The surface this binder covers on riboflavin synthase is a largely hydrophobic helix near the end of the chain, with arginines toward its tip and a patch of loops alongside. The binder, 74 residues long, lays two helices against it.

Target sequence: MFTGIVQGMGRVVLIEQPAPDFRRHTVELPEHMAHGLQTGASVAHNGCCLTIAAANGRQAAFDLMDETLAKTNLGRLKTGDMVNLERAARIGDEIGGHLMSGHITCTAAITRIKRGAHNTAMWFALPAAVRPYILPKGFVGLDGCSLTVGDVSDTEFSVHLIPETLQRTLFGTRQAGDAVNLEADPQTQAVVDTVARVLAQRA

Starting binder: HKKFFDFDFDDLFKDDEFKEQYKTFYDIFQKVIKKFMKKNGGDDDDAEEIFEELKDEMKEVFKKFKKKYKELRR

In silico complex, binder last:
């Protein structure tokens, strides 16, 4: 489980592809996140849960399978790229708005950005797979950030980002056209799916 | 309107430690119910039966998420 509070950004320092359907990323973590890195522990990369395969100092290696590479923006990473990082939630951790699973539903493209002094609004294309789960003033996970949904149309939804979020995360440098990892809110999904099941039973 | 969207979650609201999580869950449920009522248009008996069934199912959903929140907070 993850809190949806990005703890820092890491840098991809090495990409190895020992097989066509298997990739290994070595990521250098910021110093404040690098204490006690253990093989088998979970770390979210842009909200995608990966497992530490090896660790040395501030660097950790992670294995990515076909589905992860295809379903997330992690397959698009190159050496030198930055990723949002969160280590797995611990007892006593603060929650950013909603709990996140670390399982990415799909990517969503940024369609438009409106930058202001105290607020940046971003619009995302609304993928069909998540349309029922994106509710106005509900929650969504975007690149590992727990965010409140603003406006929702048939084709787009918006979020509003405060300067701290822009400073701490990739959203400070994201541009229109960028693909962002999207996790539907597990709580919203459970509610919507339960209602849909009840309605189907009465048809 | 409010009759269908103001479900009594007394058992769920008694735990002040998770008040914000309760409020968030309740807001989600109200939004989904509003969408359902606009779409369905059923009679009062059908609506009452569906809401009572949804109420129990939603309590179980929230209990599962409450357990996860407790594991993080203790």
């Amino acid at each position: 489980m993850f809190t949806g509070i990005v703890q820092g950004m890491g840098r991809v320092v090495l990409i190895e592809q020992p097989a066509p359907d298997f990739r290994r990323h070595t990521v250098e973590l910021p110093e404040h996140m690098a204490h006690g890195l253990q093989t088998g522990a979970s770390v979210a990369h842009n909200g995608c849960c990966l497992t530490i395969a090896a660790a040395n100092g501030r660097q950790a290696a992670f294995d990515l399978m076909d589905e992860t590479l295809a379903k997330t923006n992690l397959g698009r990473l190159k050496t030198g790229d930055m990723v949002n990082l969160e280590r797995a939630a611990r007892i006593g951790d603060e929650i950013g708005g909603h709990l996140m699973s670390g399982h990415i539903t799909c990517t969503a493209a940024i369609t438009r950005i409106k930058r202001g002094a105290h607020n940046t609004a971003m619009w995302f294309a609304l993928p069909a797979a998540v349309r029922p789960y994106i509710l106005p003033k509900g929650f969504v996970g975007l690149d590992g950030c727990s965010l409140t949904v603003g406006d929702v149309s048939d084709t787009e939804f918006s979020v509003h980002l405060i300067p701290e979020t822009l400073q701490r995360t990739l959203f400070g440098t994201r541009q229109a056209g960028d693909a962002v990892n999207l996790e539907a809110d597990p709580q919203t999904q459970a509610v919507v799916d339960t209602v849909a099941r009840v309605l189907a039973q009465r048809a | 309107h409010k009759k269908f969207f103001d479900f009594d979650f007394d058992d769920l609201f008694k735990d002040d430690e998770f008040k914000e999580q309760y409020k968030t869950f309740y807001d989600i449920f109200q939004k989904v119910i509003k969408k359902f009522m606009k779409k369905n248009g059923g009679d009062d008996d059908d609506a009452e039966e569906i809401f009572e069934e949804l109420k129990d199912e939603m309590k179980e959903v929230f209990k599962k998420f409450k357990k996860k929140y407790k594991e993080l907070r203790r």

All structures here are predicted, and every binding outcome is computed from them rather than measured. Each mutant is built on the best design so far, the incumbent. Mutations are always in the binder, and residues numbered above 74 belong to the target.

## Positions 49 and 72

Is lysine in place of Glu49, with methionine in place of Leu72, an improvement or a regression? Neither: predicted binding is on par, and the starting design stays. Position 49 loses its salt bridge to Arg202, which therefore looks dispensable. Met72 gives up Ala89 but keeps Ile95, Leu99 and a backbone hydrogen bond to Gly92.

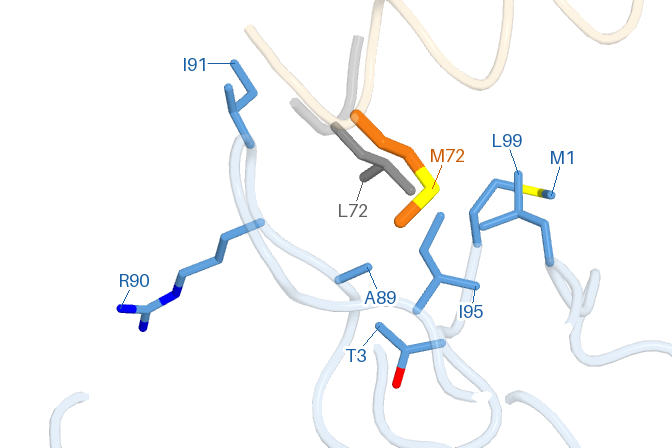
Methionine (orange) in place of Leu72 (gray), with target residues including Ala89, Ile95 and Leu99 in blue. Only one of the repeated predictions is pictured each time, with dashes for its possible hydrogen bonds; a bond that most other predictions lack is treated as absent in the text.

## Positions 58 and 71

Does glutamine in place of Met58, with aspartate in place of Glu71, strengthen, weaken or preserve binding? It weakens it greatly, by this estimate, and the binder cannot be placed reliably. Met58 rests on Val191 and Thr194 while Glu71 only grazes Ile91, so added polarity at 58 is the likelier cause.

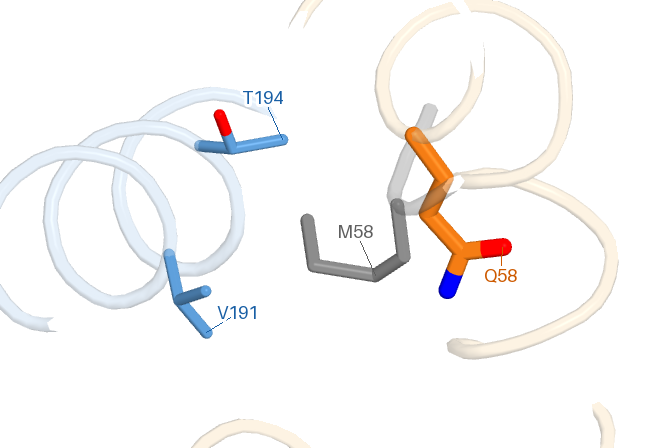
Glutamine in place of Met58, with target Val191 and Thr194.

## Positions 28 and 36

Does alanine in place of both Ile28 and Phe36 reduce affinity? Yes, the predicted loss is large, and the binding mode becomes uncertain. In the incumbent, Ile28 meets Gln187, Thr188 and Val191, and Phe36 meets Leu199. Methyl groups probably cannot reach far enough to cover these two stretches of the target helix.

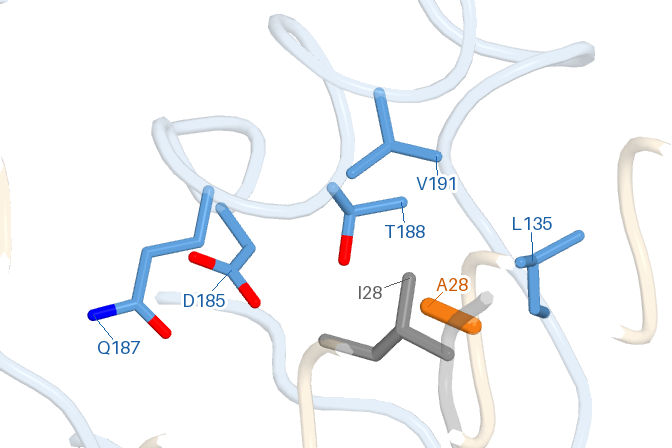
Alanine in place of Ile28, near target Gln187, Thr188 and Val191.

## Positions 50 and 72

Imagine leucine in place of Ile50 and isoleucine in place of Leu72: how would affinity compare? It is predicted to be higher, and this mutant becomes the incumbent. Position 50 moves from Arg202 to Leu199, plausibly a better partner for a hydrocarbon side chain. Position 72 trades Ile95 for Asp93, and either change could contribute.

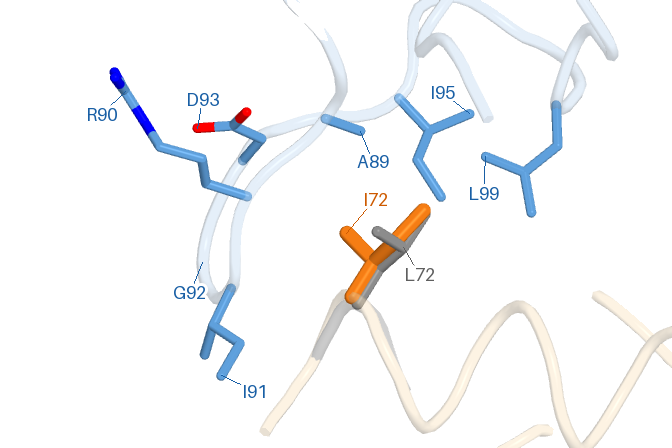
Isoleucine in place of Leu72, near target Ala89, Asp93, Ile95 and Leu99.

## Positions 69 and 74

Does binding survive lysine in place of Tyr69 and glutamate in place of Arg74 intact? No, it weakens sharply in the model. The tyrosine lies against Ile95 and Leu99, whereas lysine only skims Leu99, and the binder's Phe36 also loses Val195 and Ala196. Position 74 hardly reaches Ile91 either way, which points to the missing ring.

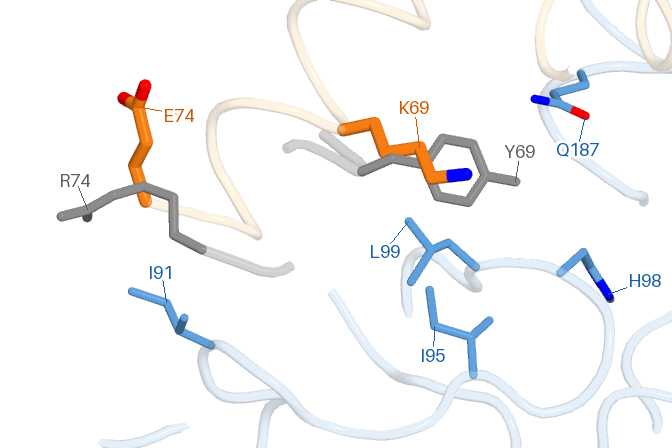
Lysine in place of Tyr69 and glutamate in place of Arg74, near target Ile91, Ile95 and Leu99.

## Positions 37 and 72

Does leucine in place of Met37, with threonine in place of Ile72, raise, lower or preserve binding? The prediction is that it lowers it. Position 37 loses only a faint touch on Leu199. Thr72 keeps Leu99 but loses Ala89, Asp93 and the Gly92 hydrogen bond, suggesting it is too small or polar for this loop.

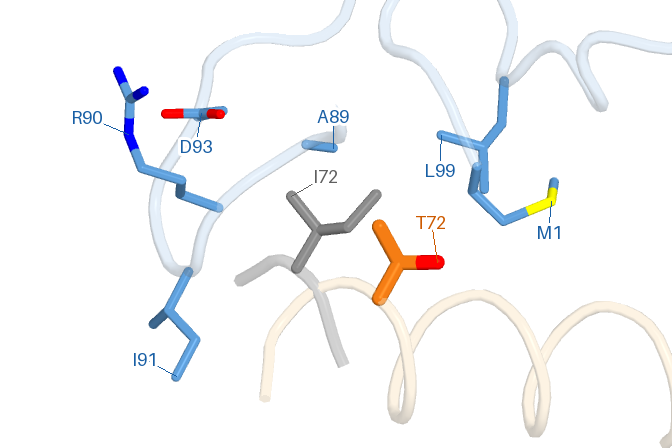
Threonine in place of Ile72, near target Ala89, Asp93 and Leu99.

## Positions 32 and 72

Is leucine in place of Val32, with valine in place of Ile72, a step forward or back? A long step back, as computed. Val32 nestles among Val191, Val192 and Val195, but leucine holds only Val195. The binder's Ile28 slips off Gln187 and Val191, and its Lys31 loses a hydrogen bond to Pro136. Since Val72 still grips the loop, extra bulk at 32 may be displacing the first helix.

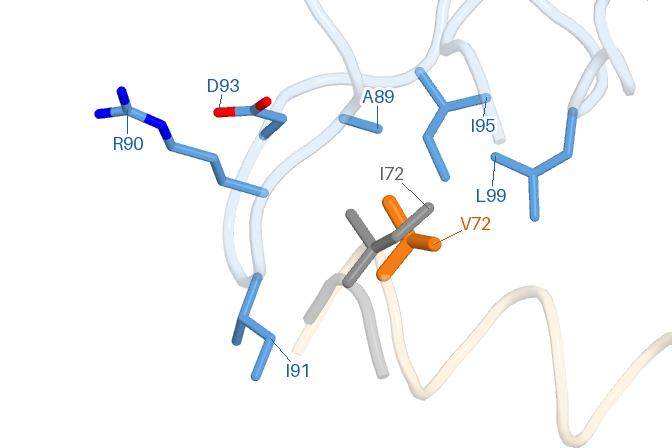
Valine in place of Ile72, near target Ala89, Ile95 and Leu99.

## Positions 57 and 72

What is the best estimate for alanine in place of Glu57 and phenylalanine in place of Ile72? Predicted binding is preserved, and the incumbent stays. Ala57 largely lets go of Thr194, which the binder's Val61 picks up. Phe72 loses the Gly92 hydrogen bond but adds Ile95, so gains and losses may cancel.

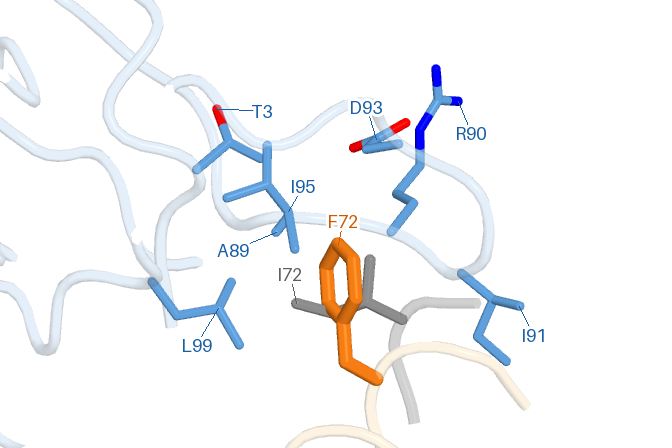
Phenylalanine in place of Ile72, near target Ala89, Asp93, Ile95 and Leu99.

## Positions 61, 68 and 74

Do isoleucine in place of Val61, leucine in place of Lys68 and glutamine in place of Arg74 reduce affinity? No, they raise predicted affinity, and all three are carried forward. Ile61 settles onto Ala190 and Thr194, which valine only brushed, so its extra carbon may fill a gap. Leu68 loosens contact with the target's Met1, and Gln74 stays peripheral, though no mutation is tested alone.

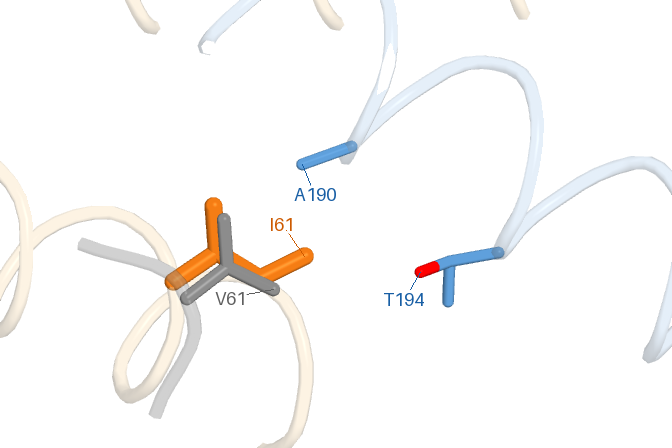
Isoleucine in place of Val61, with target Ala190 and Thr194.

## Positions 18 and 40

How would a version with aspartate in place of Phe18 and leucine in place of Asn40 compare? Its modelled affinity is higher, making it the incumbent. Leu40 sits against Leu199, which asparagine scarcely reached, plausibly extending the hydrophobic interface. Position 18 has no lasting target contact before or after, so contacts cannot explain any part it plays.

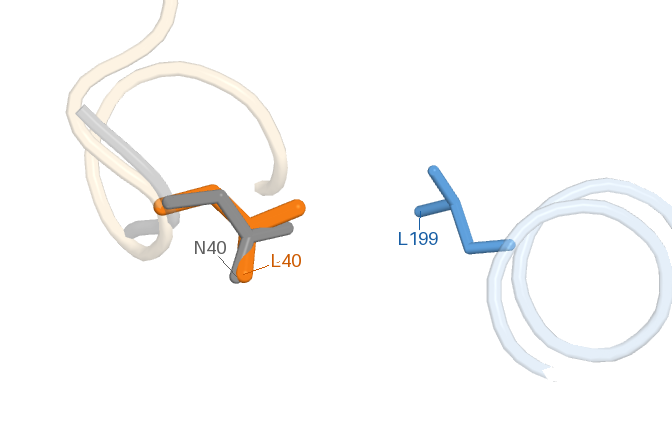
Leucine in place of Asn40, with target Leu199.

## Positions 31 and 36

Does binding withstand isoleucine in place of Lys31 and tyrosine in place of Phe36? No, it is predicted to be far weaker. Ile31 keeps Leu135 but cannot supply lysine's hydrogen bond to the Pro136 backbone. Tyr36 holds Val195 and Leu199 but loses Val192 and Ala196, perhaps because its hydroxyl suits that nonpolar patch poorly.

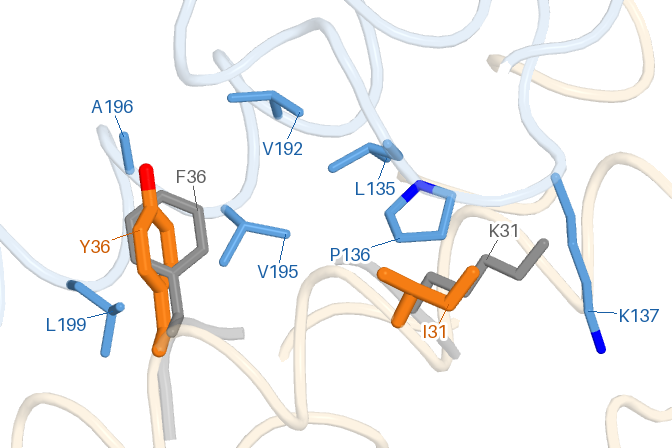
Isoleucine in place of Lys31 and tyrosine in place of Phe36, near target Leu135, Pro136, Val195 and Leu199.

## Positions 32, 36 and 49

Do phenylalanine in place of Val32, serine in place of Phe36 and isoleucine in place of Glu49 raise, lower or preserve binding? They lower computed binding steeply. Ser36 loses the ring's whole patch, from Val192 to Leu199. Phe32 exchanges Val191 for Leu135, and the binder's Ile28 leaves the target helix, again suggesting crowding. Position 49 remains marginal.

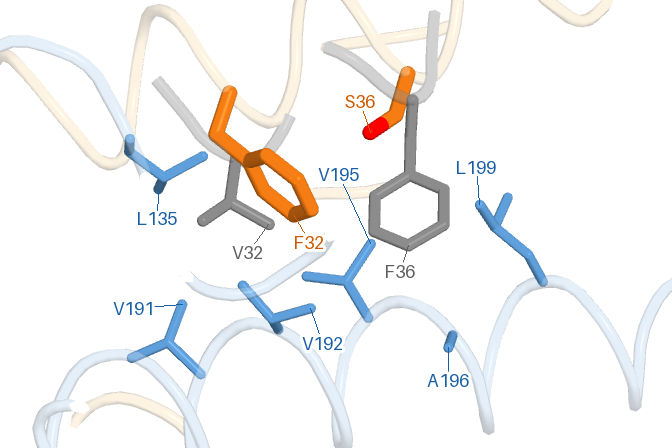
Phenylalanine in place of Val32 and serine in place of Phe36, near target Leu135, Val192, Val195 and Leu199.

## Positions 57 and 72 revisited

Is aspartate in place of Glu57, with leucine in place of Ile72, better or worse? Neither, by prediction, so the incumbent stands. The shorter acid keeps both Thr194 and the salt bridge to Arg197. Leu72 retains Gly92 and Leu99 while exchanging Ile95 for Ala89 and Arg90.

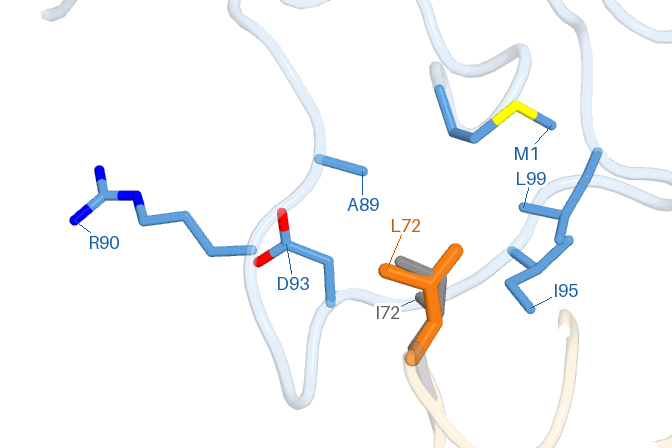
Leucine in place of Ile72, near target Ala89, Arg90 and Leu99.

## Positions 29, 39 and 53

Would tyrosine in place of Phe29, glutamate in place of Lys39 and leucine in place of Glu53 strengthen, weaken or preserve binding? Weaken it, by this estimate. Leu53 still touches Arg202 but forfeits the salt bridge and the contact with Val198. That seems the likeliest cost, as position 29 only grazes the target and 39 makes no stable contact.

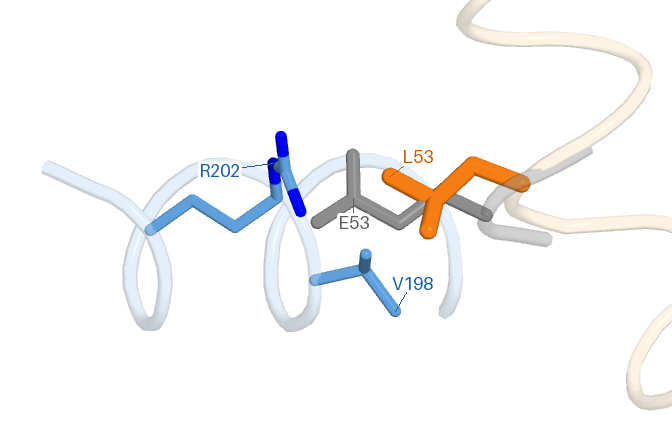
Leucine in place of Glu53, with target Val198 and Arg202.

## Positions 21 and 57

Does arginine in place of Gln21, with aspartate in place of Glu57, reduce affinity? Yes, modelled affinity falls. Arg21 gains only a glancing touch on Ile95, and Asp57 keeps Thr194 but loses the Arg197 salt bridge. Aspartate held that bridge in an earlier mutant, so the arginine or the combination may be responsible.

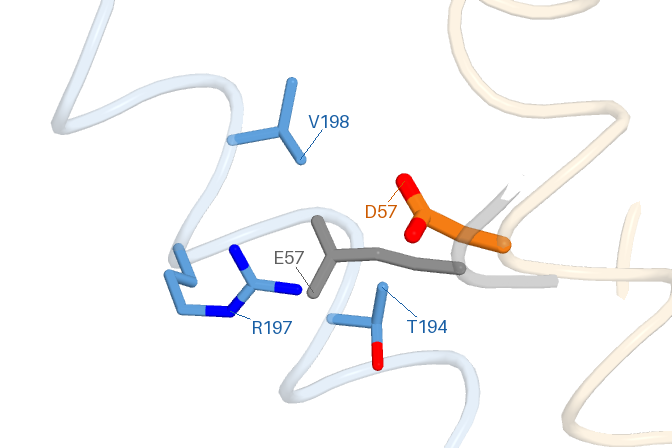
Aspartate in place of Glu57, with target Thr194, Arg197 and Val198.

## Positions 65 and 72

Picture leucine in place of both Phe65 and Ile72: where would affinity stand? Far below the incumbent's, in the prediction. Phe65 spans Pro186, Gln187 and Ala190, while leucine reaches only Gln187. Position 72 loses Ile95, but leucine was tolerated there before, so suspicion falls on the loss of the broad ring at 65.

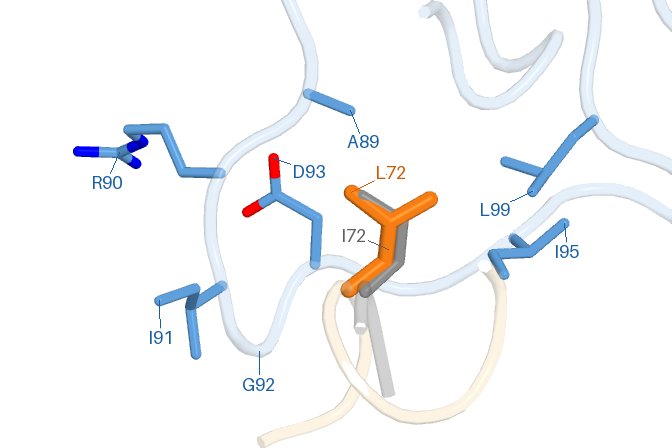
Leucine in place of Ile72, near target Gly92, Ile95 and Leu99.

## Positions 53 and 57

Does binding stay intact with lysine in place of Glu53 and asparagine in place of Glu57? No, it is expected to weaken severely, and no dependable arrangement of the complex emerges. The glutamates pair with Arg202 and Arg197 respectively. Removing both acids and adding a positive charge probably turns attraction into repulsion.

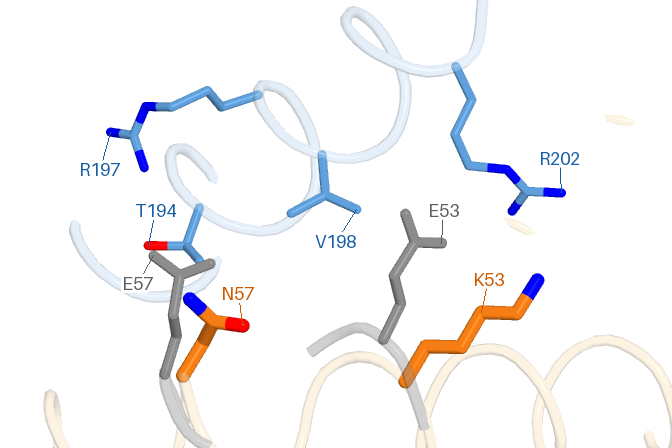
Lysine in place of Glu53 and asparagine in place of Glu57, near target Arg197 and Arg202.

## What the target wants

The best design carries Asp18, Leu40, Leu50, Ile61, Leu68, Ile72 and Gln74, and is predicted to bind far better than the start, with a confidently modelled interface.

Final binder: HKKFFDFDFDDLFKDDEDKEQYKTFYDIFQKVIKKFMKKLGGDDDDAEELFEELKDEMKEIFKKFKKLYKEIRQ

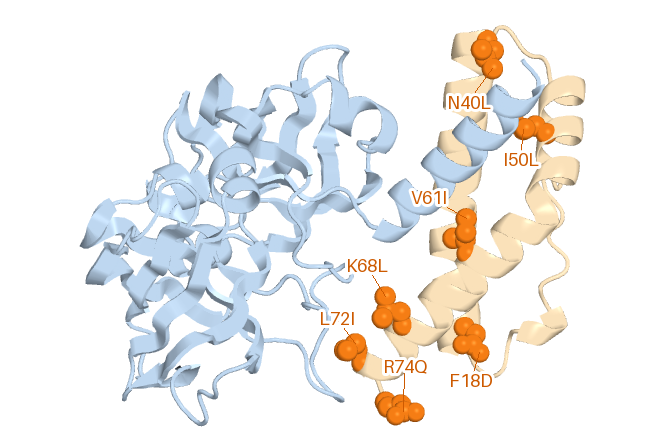
The final complex, with the target pale blue, the binder pale orange and side chains that differ from the start as orange spheres.

The predictions favor continuous hydrophobic cover along the target helix, supplied by the binder's Ile28, Val32, Phe36, Leu54, Met58 and Phe65. Its Leu40, Leu50 and Ile61 extend that cover, although each arrived alongside other mutations. At the edges, the favored binder residues are Lys31, which bonds to the target backbone, and acids at 53 and 57 facing the arginines, with 57 apparently the more forgiving.

Against the target's loops, the predictions favor tyrosine at binder position 69 and a sizeable hydrophobic residue at 72, where isoleucine, leucine, methionine and phenylalanine all appear acceptable. They argue against enlarging Val32, shrinking Ile28 or the interface's aromatic rings, adding polarity at 36, 58 or 72, and swapping the acid at 53 for a hydrophobic or positive side chain.